# Fitting a helical minibinder to an AsnC-family regulator

How do you cover a protein surface where oily and charged side chains lie next to each other? Burying the oily ones is favorable, but taking water away from a charge is costly unless the binder offers something in return. That was the problem posed by this site on an AsnC-family transcriptional regulator from Synergistaceae.

The target sequence was: MGARRMDLDATDWRILAYLRRNARATFQEIGSAVAMTRPAVRERVLRMEEAGLIAGYRAEIEPDVLGRTVHVMVHFKFHGDRAYAGRPNDVLIRFLNACPRVIRYWEIYGELDFLIEAAFASKEELHRFLDDLRAYGFVRSHLIALACLGPFPDPQGEGADGEGG

The starting minibinder, 74 residues long, was: RSFMEKEVDTIKAYVKANGSKNTPEVQRLLAELESLLKKIKALKKVVDHDDPELQQLYKQAFYTHVRILELISQ

Predicted structure:
């Protein structure tokens, strides 16, 4: 399925950047920031949602607040050749989707097959997670020292962190 | 029960409900996979996760599991 394309004007970029920083912003608040009326902002945001440019909204949940202080990136490589018949990716994806400690994962090309971000309440919980994965591949975990949101998507917009930040 | 053990339970339930998938080859592979999982469980108690014998058993279990999935086409 191909990606949708939209032509975005300067105001569209500013609205998008504003929502990136505050997804709970009202159309009125956005309008004040970009010098537009509430209905005009609403129309633009609805178009962005319909086109799939805004793929969704989610609360960002801090693992430390849940007591899940062992925050890791797990490097994963399947046993054997990934091209092996059967579709081992589906099995791993099912496992990951069933684990409430998994924050996010990526299937990637190269020397690894998956990167998995997860947070656990203890090293023992992490070790049990890694043991389950070892049935399917080689694993290595790394503590995450810092996780930050970058300036995507507005390379020139007012929504980017402007000064010294 | 480990994640792979739970997957085996799911496969066994599936082939019981879908008799055309419960072939002698699938039955033999399931028995082999269960045997491998028992060996893995026992060896994990006495070696580190990077032990060569344990890694070989993991590989065998993985390939056996994938082969079963291939045969039942789920």
């Amino acid at each position: 399925m191909g990606a949708r394309r939209m032509d975005l004007d300067a105001t569209d970029w500013r609205i998008l950047a504003y929502l990136r920083r505050n997804a709970r912003a009202t159309f009125q608040e956005i309008g004040s920031a970009v010098a537009m009326t509430r209905p005009a902002v609403r129309e633009r945001v609805l178009r962005m949602e319909e086109a799939g440019l805004i793929a969704g909204y989610r609360a960002e949940i801090e693992p430390d607040v849940l007591g899940r202080t062992v925050h890791v990136m797990v490097h994963f490589k399947f046993h054997g050749d990934r091209a092996y018949a059967g579709r081992p990716n589906d099995v791993l994806i099912r496992f990951l989707n069933a684990c409430p400690r998994v924050i996010r994962y990526w299937e990637i090309y190269g020397e690894l097959d998956f990167l998995i971000e997860a947070a656990f309440a203890s090293k023992e919980e992490l070790h049990r997670f890694l043991d389950d994965l070892r049935a399917y591949g080689f694993v290595r975990s790394h503590l995450i020292a810092l996780a930050c949101l970058g300036p995507f998507p507005d390379p020139q917009g007012e929504g980017a962190d402007g000064e010294g930040g | 029960r480990s994640f792979m053990e739970k997957e085996v339970d799911t496969i066994k339930a599936y082939v019981k409900a879908n008799g055309s998938k419960n072939t002698p080859e699938v039955q033999r592979l399931l028995a082999e996979l269960e045997s491998l999982l028992k060996k893995i469980k026992a060896l994990k108690k006495v070696v580190d996760h990077d032990d060569p014998e344990l890694q070989q058993l993991y590989k065998q279990a993985f390939y056996t599991h994938v082969r079963i999935l291939e045969l039942i086409s789920q």

Every structure and outcome described here was predicted by computation, and none was checked by experiment.

In the starting model, the binder's first helix lay against a helical patch of the target that included Val91, Arg94, Phe95, Ala135 and Tyr136. Its third helix ran from target Phe138, past His79, to the loop bearing Tyr84. Each mutant was made from the best design so far, which we will call the reference, and was compared with it.

## The rim near target His79 and Asp131

K59T left predicted affinity about where it was. Binder Lys59, on the third helix, had rested against target His79 and Phe138, and the shorter threonine reached only His79. Binder His65 also lost touch with target Val91. Neither lost contact seemed to matter much, and the reference kept its lysine.

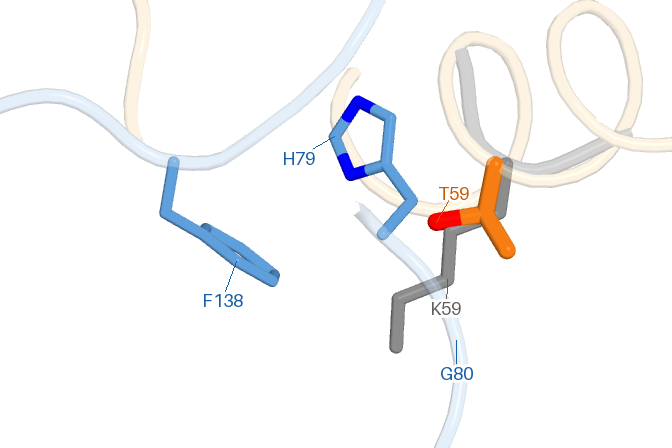
K59T is shown near target His79, Gly80 and Phe138, with the old side chain in gray, the new one in orange and target residues in blue. Dashes in these pictures mark polar contacts in a single prediction; the text goes by what most predictions agree on, which may be fewer bonds.

K44H, on the second helix, made no appreciable difference to predicted binding. Binder Lys44 had only grazed target Asp131, whereas histidine settled against it and formed a hydrogen bond. Meanwhile, binder Tyr58 parted from target His79, and binder His65 from target Val91. The gain and losses may have cancelled, or the new bond may have been worth little more than the bonds to water it replaced. Lysine stayed.

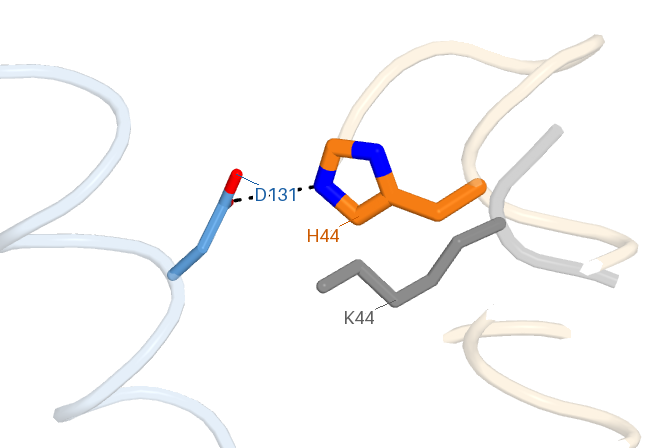
K44H is shown beside target Asp131.

Y58F was predicted to impair binding. Binder Tyr58, on the third helix, had lain across target His79, Arg134 and Ala135, and with phenylalanine the binder could not be placed reliably. Only a hydroxyl separates these side chains, so that group presumably suited its polar surroundings, although the contacts showed no hydrogen bond to explain why. The mutation was set aside.

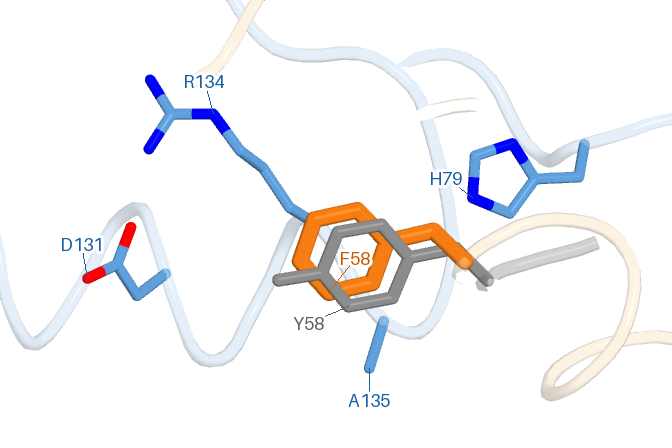
Y58F appears among target His79, Asp131, Arg134 and Ala135.

## From target Tyr136 across to Tyr84

With M4Y, predicted affinity fell sharply. Binder Met4, on the first helix, had fitted against target Ala135 and Tyr136; the mutant gave no trustworthy bound structure. Methionine can bend to follow a surface, and a broad, rigid ring probably could not use the same space. The reference retained Met4.

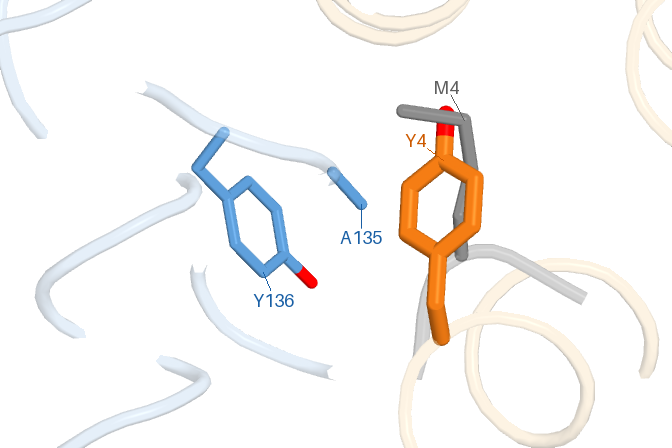
M4Y is drawn with target Ala135 and Tyr136.

Y63L was predicted to leave the stability of the complex essentially unchanged. On the third helix, binder Tyr63 had covered Gly80 and Tyr84 of the target's loop, while leucine merely brushed Tyr84. Elsewhere, binder Phe62 picked up target Gly80, and binder Ser73 formed a hydrogen bond to target Arg87. Those additions may have made up for the missing ring, but with no net benefit the mutation was not kept.

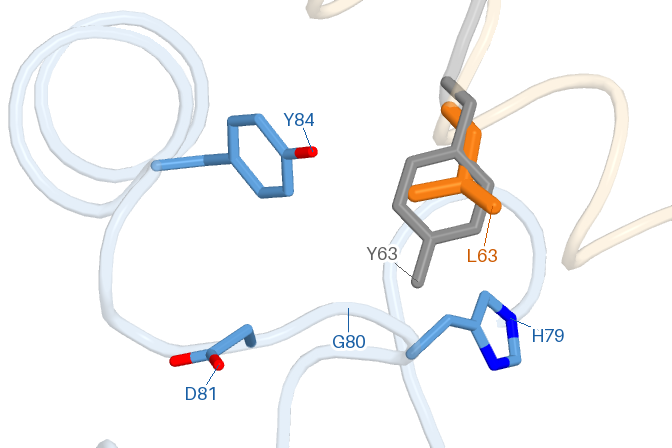
Y63L is shown by target His79, Gly80, Asp81 and Tyr84.

Y58T was predicted to destabilize the complex severely, and it was dropped. No dependable arrangement emerged to show what became of the tyrosine's contacts with target His79, Arg134 and Ala135. Threonine has a hydroxyl too, but it is probably much too short to span those residues, and its branching next to the backbone is unfavorable in a helix.

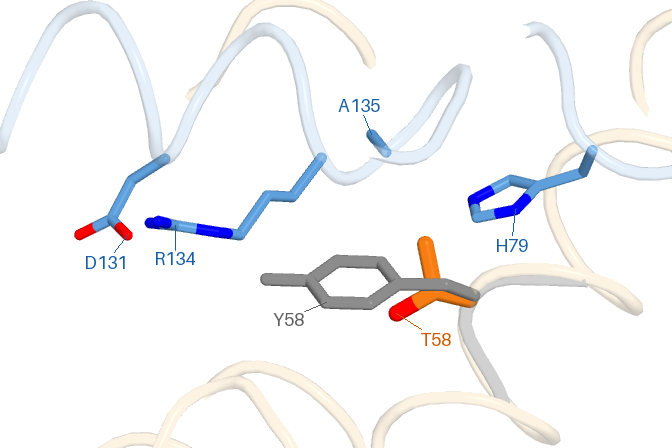
Y58T is laid onto the earlier design's pose, with target His79, Asp131, Arg134 and Ala135.

F62R brought a large fall in predicted affinity. Binder Phe62 had projected from the third helix into a cluster of target rings: Phe78, His79, Pro88 and Tyr136. The mutant's position on the target was uncertain, but a likely difficulty was the cost of burying arginine's charge in this mostly nonpolar setting. Phenylalanine remained.

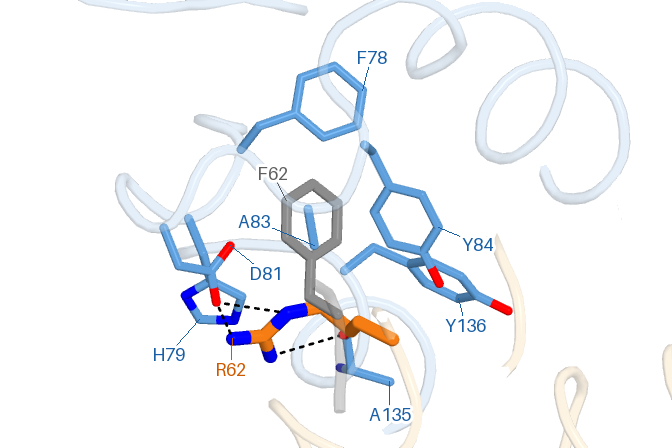
F62R appears with target residues including Phe78, His79, Tyr84 and Tyr136.

## The patch around target Val91 and Tyr136

F3L brought a large rise in predicted affinity. Binder Phe3, near the start of the first helix, had touched target Val91, Phe95, Asp132 and Tyr136, with a backbone hydrogen bond to Asp132. Leucine gave up Val91 and preserved the rest. On the third helix, binder Leu69 gained contact with target Arg87, while binder His65 lost target Val91.

Notice that the side chain touched less of the target, yet the design improved. Perhaps the smaller leucine let the helices seat more comfortably, though the contacts alone did not establish that. This mutant became the reference, and Leu3 was carried forward.

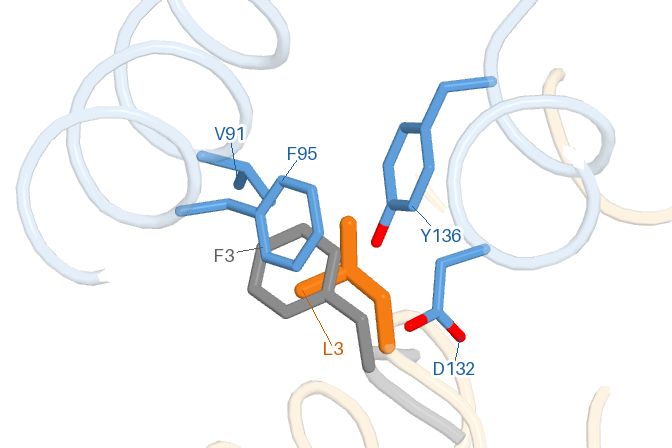
F3L is shown among target Val91, Phe95, Asp132 and Tyr136.

E7W was predicted to impair binding greatly. Binder Glu7, a turn along the helix from Leu3, had leaned on target Val91 and formed a salt bridge with target Arg94. Tryptophan offers plenty of nonpolar surface but no negative charge, and it yielded no reliable model of the complex. Both its bulk and the missing charge could have contributed, and the mutation was discarded.

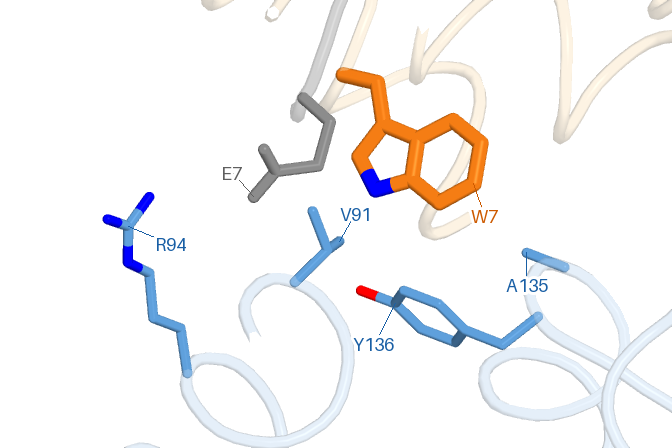
E7W is drawn near target Val91, Arg94, Ala135 and Tyr136.

Predicted affinity fell steeply with L3Y. Binder Leu3 had nestled against target Phe95, Asp132 and Tyr136, whereas the tyrosine mutant could not be positioned with any certainty. Both aromatic residues tried here thus did much worse than leucine, suggesting a space better shaped for a compact aliphatic group. Tyrosine's hydroxyl may also have been awkward to bury. Leu3 stayed.

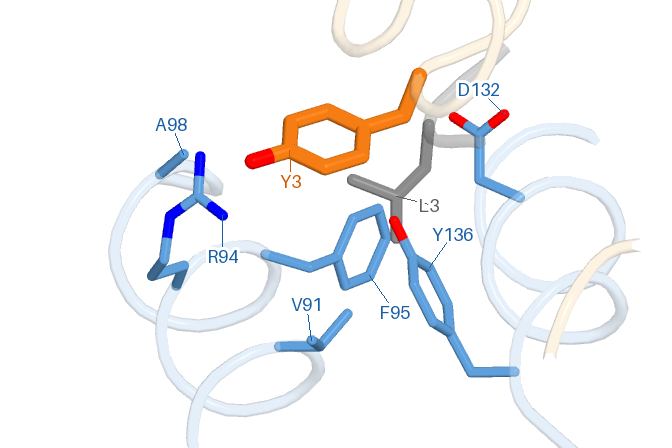
L3Y appears with target residues including Val91, Phe95, Asp132 and Tyr136.

F62S, on the third helix, was predicted to destabilize the complex strongly. In this reference, binder Phe62 met target Phe78, His79, Tyr84, Pro88 and Tyr136. Serine left the binding arrangement unresolved and was not adopted. A small polar residue had now fared badly where a long charged one had too, which pointed to a need for a large hydrophobic group to fill this space.

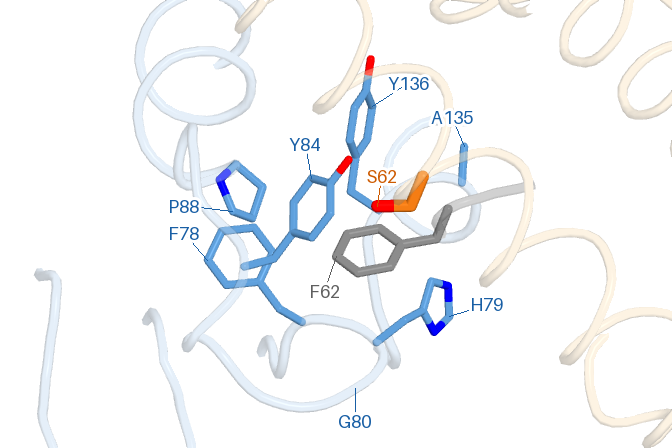
F62S is shown with target residues including Phe78, His79, Tyr84, Pro88 and Tyr136.

## Beside target Arg94 and Arg134

E7D lowered predicted affinity. Aspartate keeps glutamate's charge on a side chain one carbon shorter, and it made no salt bridge to target Arg94, only skimming target Val91 and Tyr136. Binder Leu3 also lost its backbone hydrogen bond to target Asp132, and binder Gln55 came away from target Phe138, although binder Leu69 gained target Val91. The charge apparently needed enough reach to be useful, and Glu7 was retained.

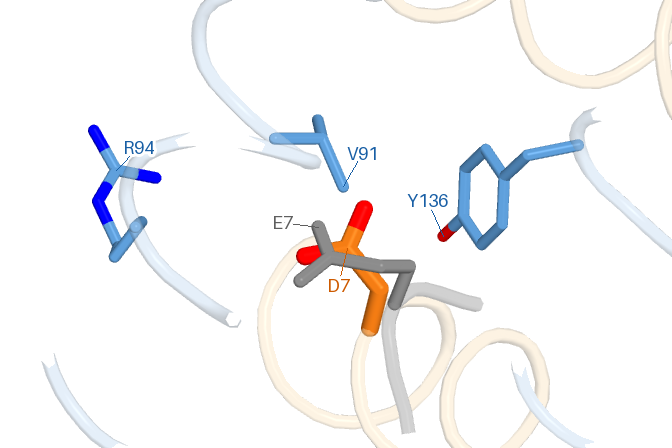
E7D is drawn beside target Val91, Arg94 and Tyr136.

For E7N, the prediction was a severe impairment of binding, and the reference stood. Asparagine is about the size of aspartate but neutral, so it lacks both the length and the charge with which binder Glu7 had engaged target Val91 and Arg94. There was no credible structure to inspect, but the heavier loss suggested that even a short acid had been of some value.

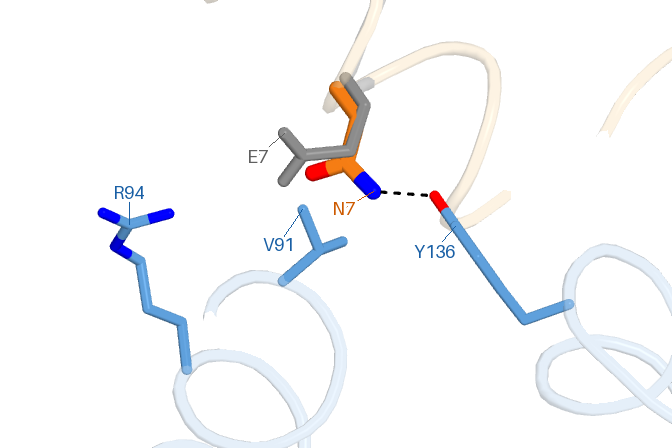
E7N is shown with target Val91, Arg94 and Tyr136.

Y58I caused predicted affinity to fall a long way and was rejected. The model settled on no convincing placement, but isoleucine, branched like threonine, seemed unlikely to reproduce the tyrosine's broad contact with target His79, Arg134 and Ala135. Of the replacements at this position, phenylalanine had cost least, implying that the ring mattered and that the hydroxyl added something further.

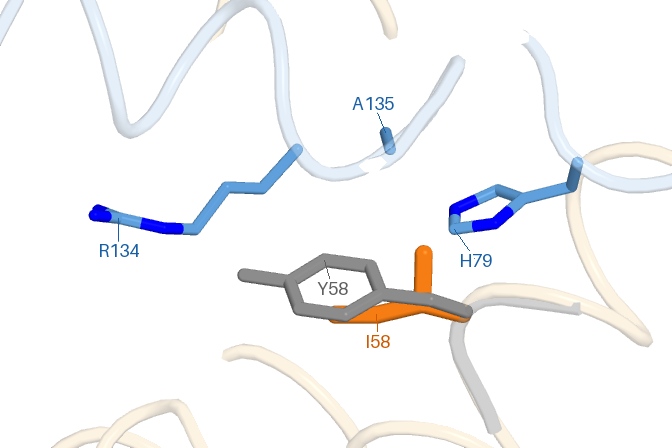
Y58I is overlaid on the earlier design's pose, beside target His79, Arg134 and Ala135.

## The target's loop and the neighboring helices

V66M was predicted to stabilize the complex. In the reference, binder Val66 on the third helix touched target Pro88. Methionine held that contact and extended to Gly86 in the target's loop. Nearby, binder Leu69 shifted from target Arg87 to Gly86, and binder Glu70 gained contact with target Ala85. Glycine leaves the backbone accessible, and a long, flexible side chain may have followed that surface better than valine could. The mutant, carrying both Leu3 and Met66, became the reference.

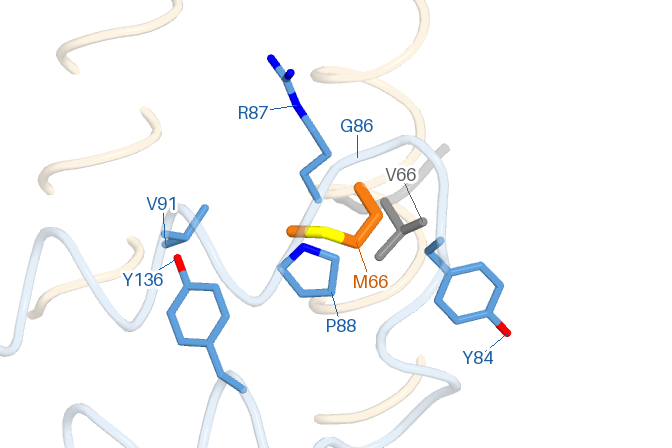
V66M appears with target residues including Tyr84, Gly86, Arg87 and Pro88.

K59Q was predicted to destabilize the complex. By now binder Lys59 had only a glancing contact with target His79, and glutamine sat more closely against it. However, binder Tyr58, Phe62 and Met66 lost their contacts with target His79, Gly80 and Gly86, respectively. Since threonine had been tolerated in the starting design, these wider losses were a likelier explanation than the removal of the positive charge. Lys59 was kept.

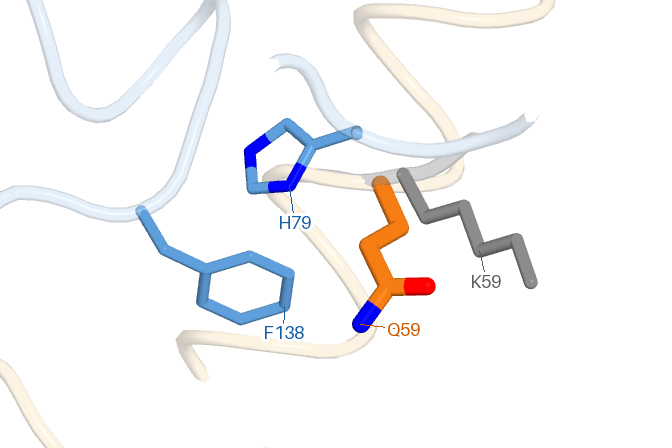
K59Q is drawn next to target His79 and Phe138.

M4Q greatly reduced predicted affinity and was not carried forward. Glutamine resembles methionine in length and flexibility, yet the mutant had no well-defined position on the target. Its amide would presumably have had to shed water to lie where binder Met4 had, against target Ala135 and Tyr136. Together with the tyrosine result, this suggested that the position needed a side chain both pliable and nonpolar.

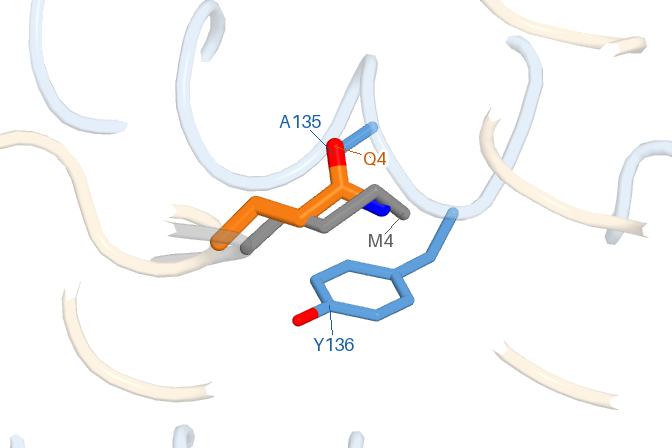
M4Q is shown beside target Ala135 and Tyr136.

## The interface as a whole

The best design overall combined F3L and V66M. Its predicted affinity was far above that of the starting design, and its interface was modelled with confidence.

Its sequence was: RSLMEKEVDTIKAYVKANGSKNTPEVQRLLAELESLLKKIKALKKVVDHDDPELQQLYKQAFYTHMRILELISQ

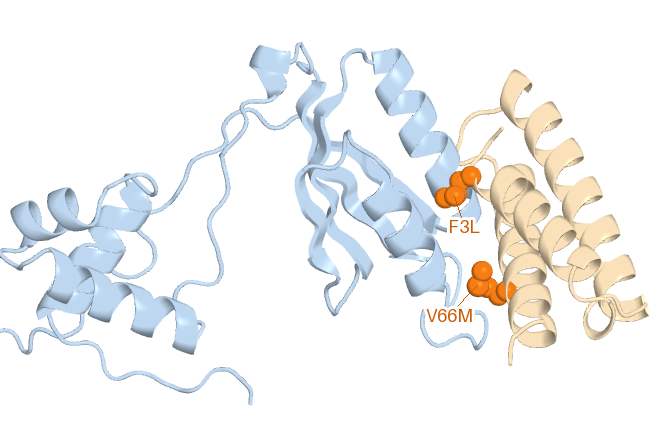
The whole final complex is shown with the target in pale blue, the binder in pale orange and the side chains changed by F3L and V66M as orange spheres.

So what did this target want from a binder? The predictions favored a hydrophobic center fitted around target Tyr136. On the binder, that meant a compact leucine at position 3, a flexible methionine at position 4, and a phenylalanine at position 62 reaching target Phe78 and Pro88. Methionine at binder position 66 usefully extended that surface to target Gly86.

Around this center, they favored binder Glu7, with the charge and length to pair with target Arg94, and binder Tyr58, with both ring and hydroxyl, against target His79, Arg134 and Ala135. Binder positions 44, 59 and 63 each tolerated a substitution without benefit, although glutamine at 59 lowered predicted affinity.

The things to avoid, on these predictions, were aromatic rings at binder positions 3 and 4, polar or charged replacements at 4 and 62, a shorter or uncharged residue at 7, and any trimming of the tyrosine at 58. The shape and chemistry of each side chain appeared to count for more than simply touching more of the target.